Designing a nanobody against a 2Fe-2S ferredoxin-type protein

How can one small binder complement a surface that mixes charged side chains, nonpolar patches and exposed loop backbone? Each has to give up water on binding, and each asks for different chemistry in return. Here that surface belongs to a 2Fe-2S ferredoxin-type domain-containing protein from a Gammaproteobacteria bacterium.

Target sequence: MPRVIFKYSDRGSLECEVRPGETVLDAALDNAAPGIIGQCGGAATCLTCHCHVISWQGQLPAVEALEAEVLEYVYGQANDSRLACQIRVDATLSEIVVRPASRQI

Starting nanobody: EVQLVESGGGLVQTGDSLRLSCAASGSTSGIAIMAWFRQAPGKQRELVARVDSGLRTKYADFAKVRFTISRDTAKQTVYLQMSSLRPEDTAVYYCAVNKGIAWYWGQGTQVTVSS

A model of the two together, with the target as the first chain:
Amino acid sequence: MPRVIFKYSDRGSLECEVRPGETVLDAALDNAAPGIIGQCGGAATCLTCHCHVISWQGQLPAVEALEAEVLEYVYGQANDSRLACQIRVDATLSEIVVRPASRQI
Amino acid sequence: EVQLVESGGGLVQTGDSLRLSCAASGSTSGIAIMAWFRQAPGKQRELVARVDSGLRTKYADFAKVRFTISRDTAKQTVYLQMSSLRPEDTAVYYCAVNKGIAWYWGQGTQVTVSS
């Protein structure tokens, strides 16, 4: 089972197993992970699932043009910024460690 | 703050139906997700179902056929219709909402299914 790990700077981490083909956003919502809102339900049309990718095992999906446009407007954008709804976890990405953004919007 | 009050739990027999309700009050604008989780004794809390502001739903595998989540945005209330209950469904059922970067939780309502 692919794994998503949410790390928090002032508290431990939340380790979640996910079904292949689900997203980091699915993992957050299915496990009540703090720090991620997902206002648009994963449509990549909102700014509310921003996270920072710390590490991964396998192939991290490329940032596509639509995601890149949205990322320009997230709070605290950095080189490691991704939208949780755009990171699909499957056989090619068996583990990912993320830090939810400290603030959405 | 968001306050959540669950109701509708109780003791029922195998095969019965129950409808859980959870009313949100306080600062309820901006609730993105309303959800039901459950926790049986000695087990980790697990998602039962969730519904977003666009009324899209997701269910745990054990709930897909027998349970229905619904959301009344005007009343700021989420429901869980449970059918064909089994002893394995015995748990405390928690209402939860995601607003901002935080999750808010109800106190839980006990559901006990006797064989």

All structures and effects here come from comparing computer-predicted interfaces, and none is measured. Residues are numbered sequentially along each chain, with no antibody scheme. Each step mutates the reference, the best nanobody so far, which is initially the starting sequence.

1. What does R50H do in CDR2, where the arginine forms salt bridges with target D26 and D30 and lies against target L29? The predicted effect is negative. Histidine offers only a hydrogen bond to D30, although binder F37 gains contact with target N31. Shorter and mostly neutral, it probably cannot serve both helical aspartates.

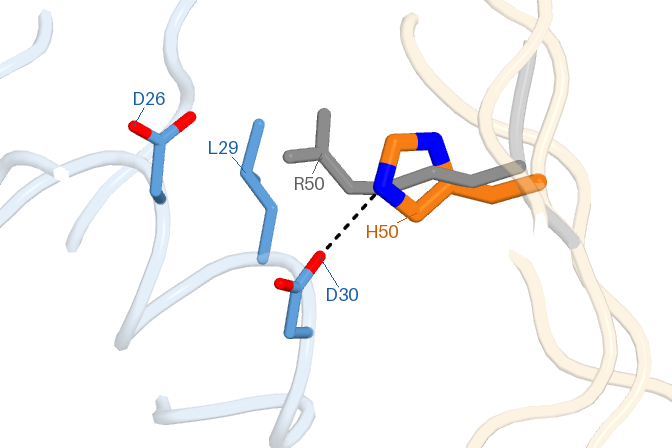
R50H beside target D26, L29 and D30, with the old side chain gray, the new one orange and target residues blue. Only one of the repeated predictions is pictured each time, with dashes for its possible hydrogen bonds; the text counts only contacts that most of the models share.

2. How do N98Q and A102E fare together in CDR3, where N98 hydrogen-bonds to the backbone of target I36 and A102 has no steady partner? The design is more likely to bind, by the model, and becomes the reference. Q98 reaches the backbone of both I36 and G38, while E102 makes no lasting contact. Binder I101 now meets target I37, and binder W103 loses its hydrogen bond to target A32. Glutamine's extra reach may help, but neither mutation is tested alone.

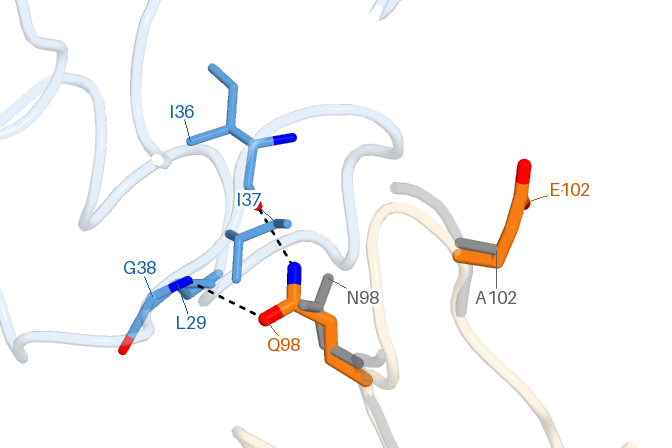
N98Q and A102E, shown with target L29, I36, I37 and G38.

3. What follows from A32S with K58Y, when binder A32 only grazes target Q39, and K58 pairs with target E22 and D30 despite the like-charged R19 nearby? The combination is predicted to be harmful. S32 skims target I37, G38 and Q39, and Y58 finds no stable contact. The lost salt bridges are the likelier cause, though serine may contribute.

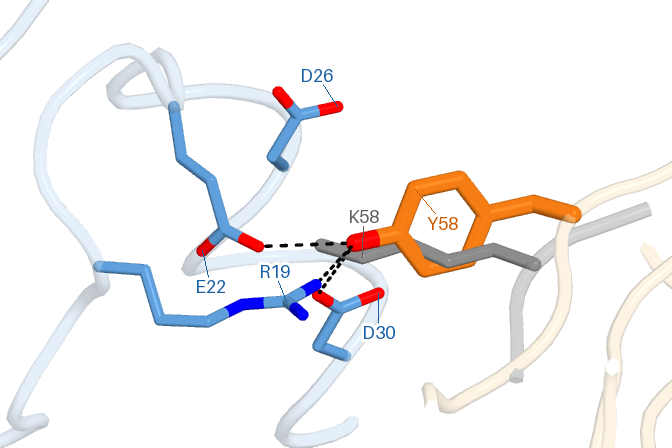
K58Y with target R19, E22, D26 and D30.

4. How does R50H behave with the new CDR3, the arginine still spanning target D26 and D30 and touching L29? This variant is less likely to bind, by the model. Histidine again makes just a hydrogen bond to D30, and binder I33 loses contact with L29. The need for arginine's charge and reach seems to hold in both backgrounds.

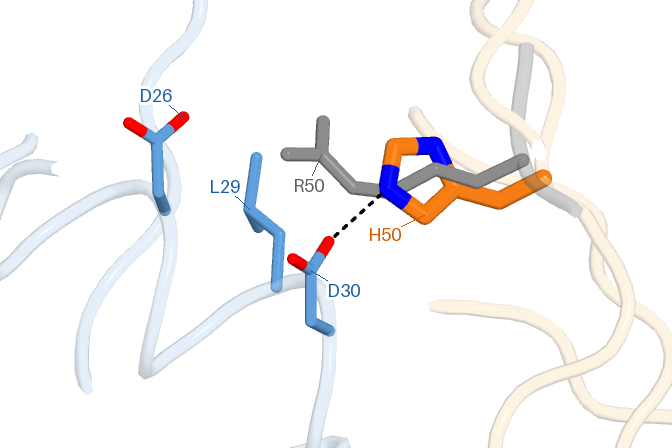
R50H in the updated nanobody, near target D26, L29 and D30.

5. What about W103M, at a CDR3 tryptophan that rests on target L29 and A32 and hydrogen-bonds to the backbone of A33? It is predicted to be severely damaging. The model no longer places the nanobody with confidence, so no new contacts can be read. Methionine is nonpolar too, which suggests that the broad ring, or its hydrogen-bonding NH, matters beyond simple greasiness.

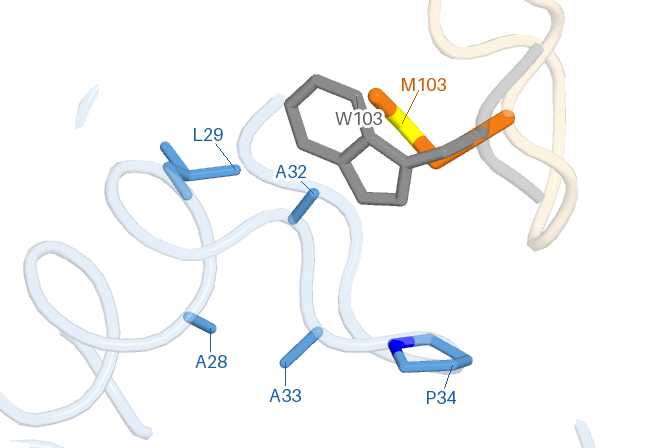
W103M among target A28, L29, A32, A33 and P34.

6. What happens with Q98Y, where glutamine hydrogen-bonds to the backbone of target I36 and G38? The predicted effect is negative. Yet tyrosine touches target L29, I36 and I37 and bonds to the backbone of G35 and I36, and binder W103 regains its bond to target A32. These richer contacts do not explain the result; perhaps a bulky ring fits this loop less comfortably than a slim amide.

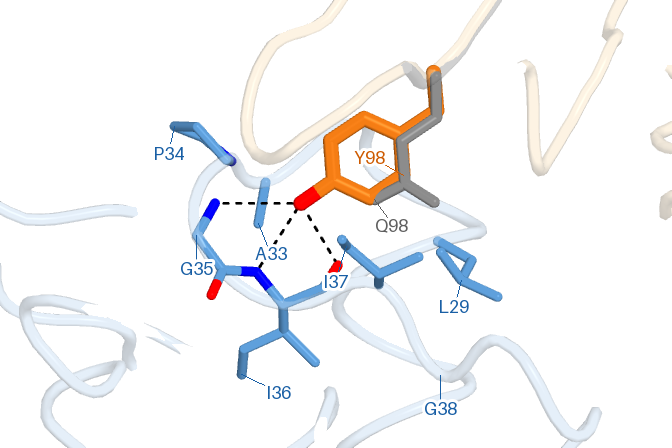
Q98Y beside target L29 and the stretch from A33 to G38.

7. Does S29F matter, at a CDR1 serine with no regular target contact? It is predicted to be tolerated, with about the same result, and the reference stays. Phenylalanine finds no partner either, though binder Q98 now touches target I37. The ring is presumably too far away to bury any target surface.

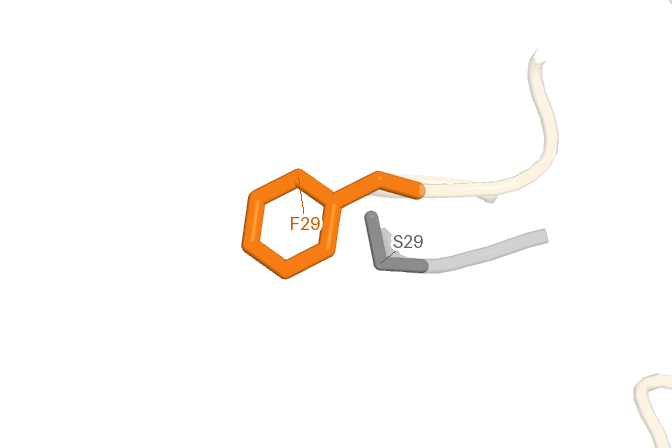
S29F, with no target residue close enough to draw.

8. And Y59L, at a CDR2 tyrosine that just brushes target R19? The predicted effect is neutral, and the mutation is not kept. Leucine has no persistent contact, while binder W103 recovers its bond to target A32. The tyrosine's glancing contact apparently contributes little.

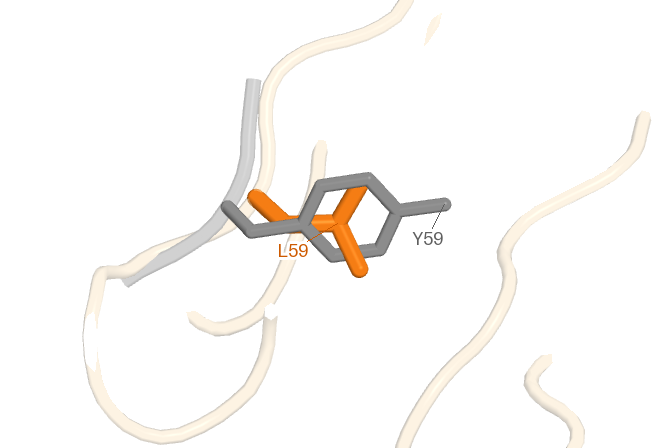
Y59L, with no target residue within drawing distance.

9. What comes of R50E with K58N, replacing the residues that form salt bridges with target D26 and D30, and with E22 and D30, respectively? The nanobody is far less likely to bind, by the model. No reliable binding arrangement emerges. Removing two positive charges and adding a negative one beside an acidic patch plausibly turns attraction into repulsion, though the two mutations' shares are unknown.

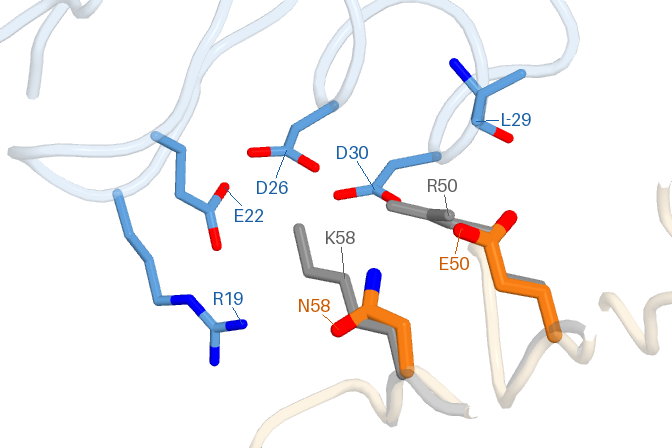
R50E and K58N laid onto the earlier design's pose, with target R19, E22, D26, L29 and D30.

10. How do R50I and W103T fare, at the arginine that bridges target D26 and D30 and the tryptophan that covers target L29 and A32? The pair is predicted to be very harmful. The nanobody's position becomes uncertain. These short, branched side chains supply neither the charge nor the ring, and either loss could account for much of the damage.

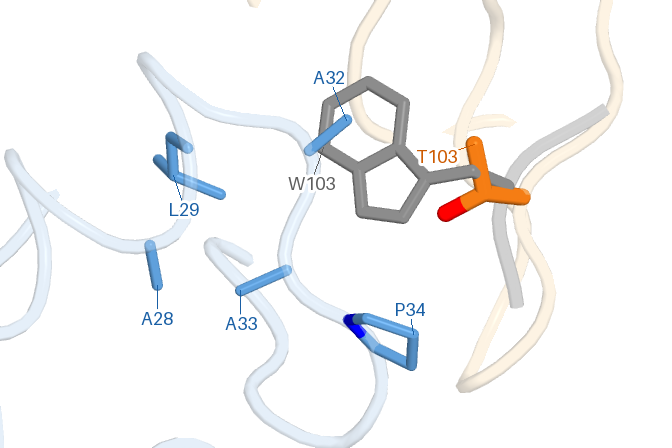
W103T laid onto the earlier design's pose, near target L29, A32 and A33.

11. What does I101Q do in CDR3, where isoleucine lies against target G35 and I37 and shares a backbone-to-backbone hydrogen bond with G35? It is predicted to be advantageous and joins the reference. Glutamine keeps those contacts, adds hydrogen bonds to the backbone of target G35 and A101, and touches target R103 and Q104. Its amide probably satisfies backbone groups that a hydrocarbon cannot, linking the loop to the target's C-terminal stretch.

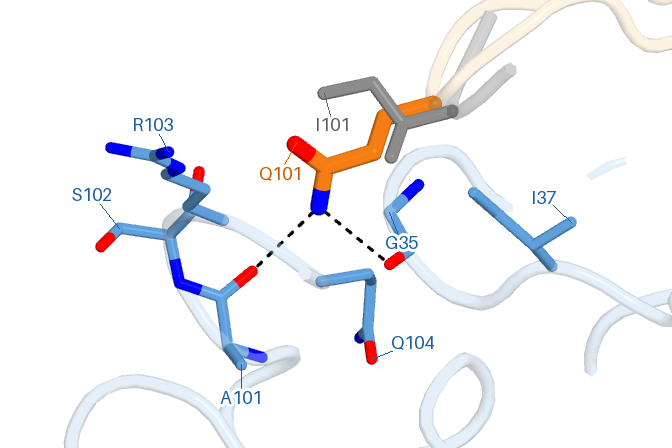
I101Q with target G35, I37 and A101 to Q104.

12. What is the effect of W103K, with the tryptophan still on target L29 and A32 and bonded to the A33 backbone? The predicted effect is strongly negative. The model finds no convincing complex. Lysine can donate hydrogen bonds, but it lacks a flat face and would likely bring a charge onto a nonpolar patch.

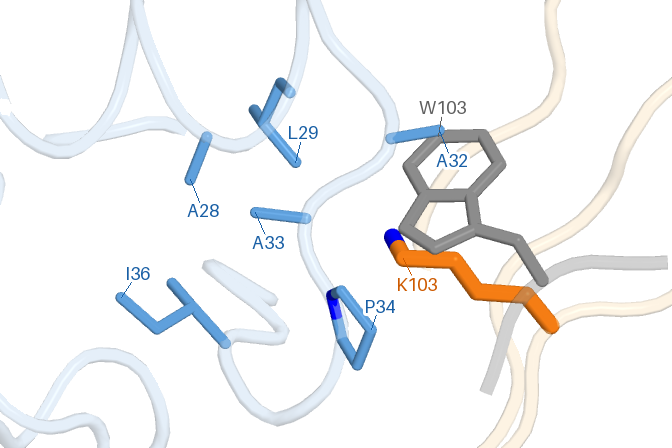
W103K surrounded by target A28, L29, A32, A33, P34 and I36.

13. What changes with R56G, at a CDR2 arginine hydrogen-bonded to the backbone of target Q39? The mutation is predicted to be harmless but no gain, so arginine remains. Glycine makes no steady contact. The lost bond may be exposed enough for water to replace it at little cost.

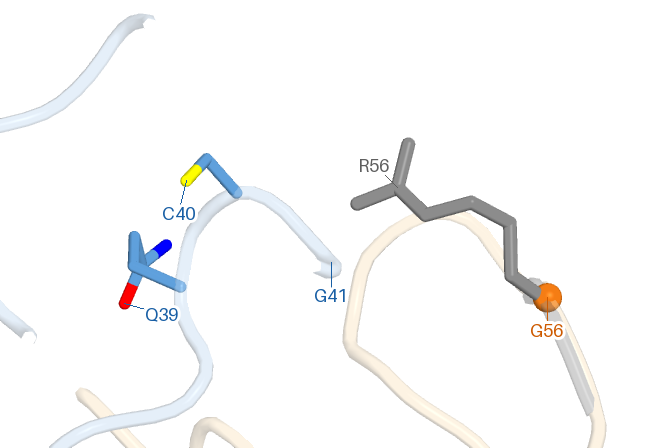
R56G next to target Q39, C40 and G41.

14. How does I33T turn out, at a CDR1 isoleucine that sits against target L29? It is predicted to be helpful and is carried forward. Threonine only grazes L29, binder Q98 loses its bond to target G38, and binder Q101 loses contact with target I37. These losses do not explain the gain, though a smaller, more polar residue might ease crowding.

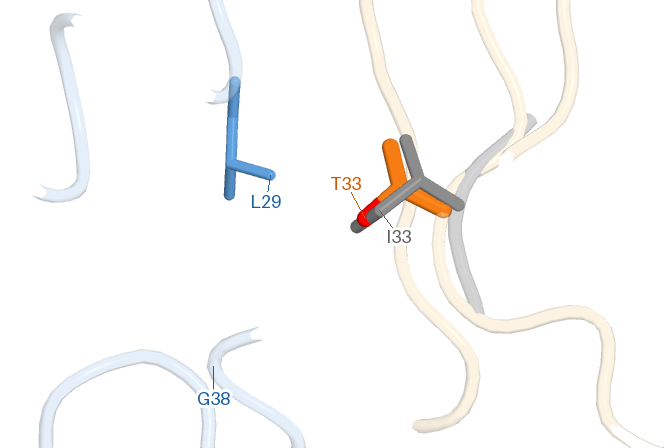
I33T near target L29 and G38.

15. What of W103R, which puts a flat, charged group in place of the ring that contacts target L29, A32 and A33? This design is much less likely to bind, by the model. It has no dependable predicted placement. Arginine is planar at its tip and donates hydrogen bonds, but like the other replacements it lacks the wide aromatic surface this patch seems to need.

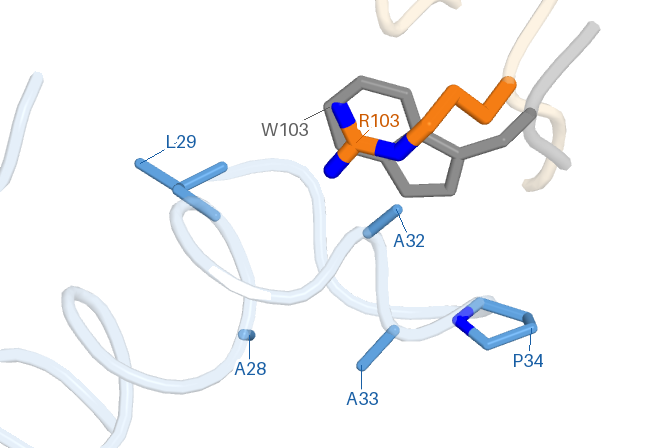
W103R with target A28, L29, A32, A33 and P34.

16. What does K58L do alone, given the lysine's salt bridges with target E22 and D30? It is predicted to be damaging. Leucine makes only a faint contact with D30. As tyrosine and asparagine also lack a charge, all the variants here fit the idea that this acidic patch favors a positive partner.

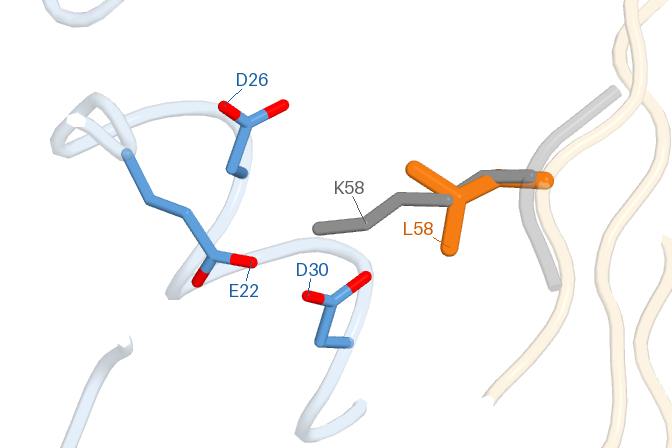
K58L facing target E22, D26 and D30.

17. Does G100H make a difference, at a CDR3 glycine in slight contact with target I37? The predicted effect is neutral, and it is not adopted. Histidine likewise only skims I37. Binder K58 gains a salt bridge with target D26 and binder Q101 touches I37 again, while binder F37 loses target N31. The position appears to have spare room but little to grip.

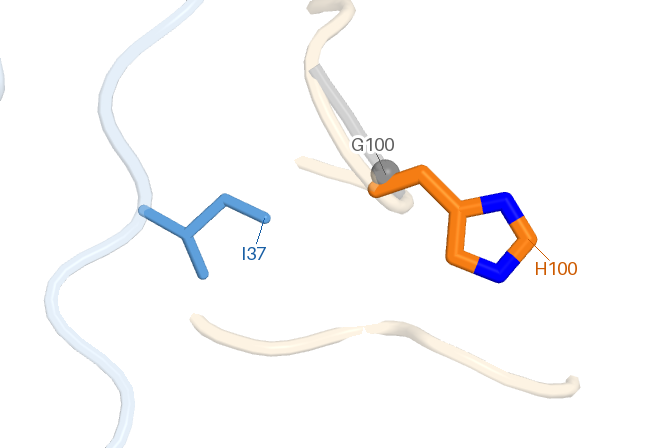
G100H beside target I37.

The best design is the reference from step 14, carrying I33T, N98Q, I101Q and A102E. It is far more likely to bind than the starting nanobody, by the model, and its predicted interface is confident.

Final nanobody: EVQLVESGGGLVQTGDSLRLSCAASGSTSGIATMAWFRQAPGKQRELVARVDSGLRTKYADFAKVRFTISRDTAKQTVYLQMSSLRPEDTAVYYCAVQKGQEWYWGQGTQVTVSS

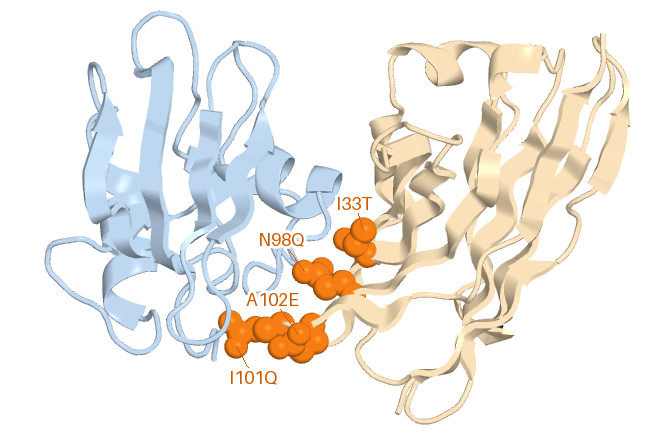
The whole final complex, with the target pale blue, the binder pale orange and the side chains that differ from the start as orange spheres.

What does this target want from a binder? The predictions favor long, positive side chains at binder positions 50 and 58, facing the acidic E22, D26 and D30, and tryptophan at 103, covering target L29 and A32 and bonding to the A33 backbone. Along the target's G35 to I37 loop they favor slim hydrogen-bonding side chains: glutamine over isoleucine at 101, and over tyrosine at 98. At binder position 33 they prefer threonine to isoleucine.

In the final model, binder F37, L47 and W105 add packing around target D30 to A32, and binder D61 and E102 pair with target R19 and R11, though none of these is tested alone. Binder positions 29, 56, 59 and 100 accept the substitutions tried, without benefit. The predictions argue against removing or reversing the charges at 50 and 58, replacing W103, or adding bulk at 98 merely to make more contacts.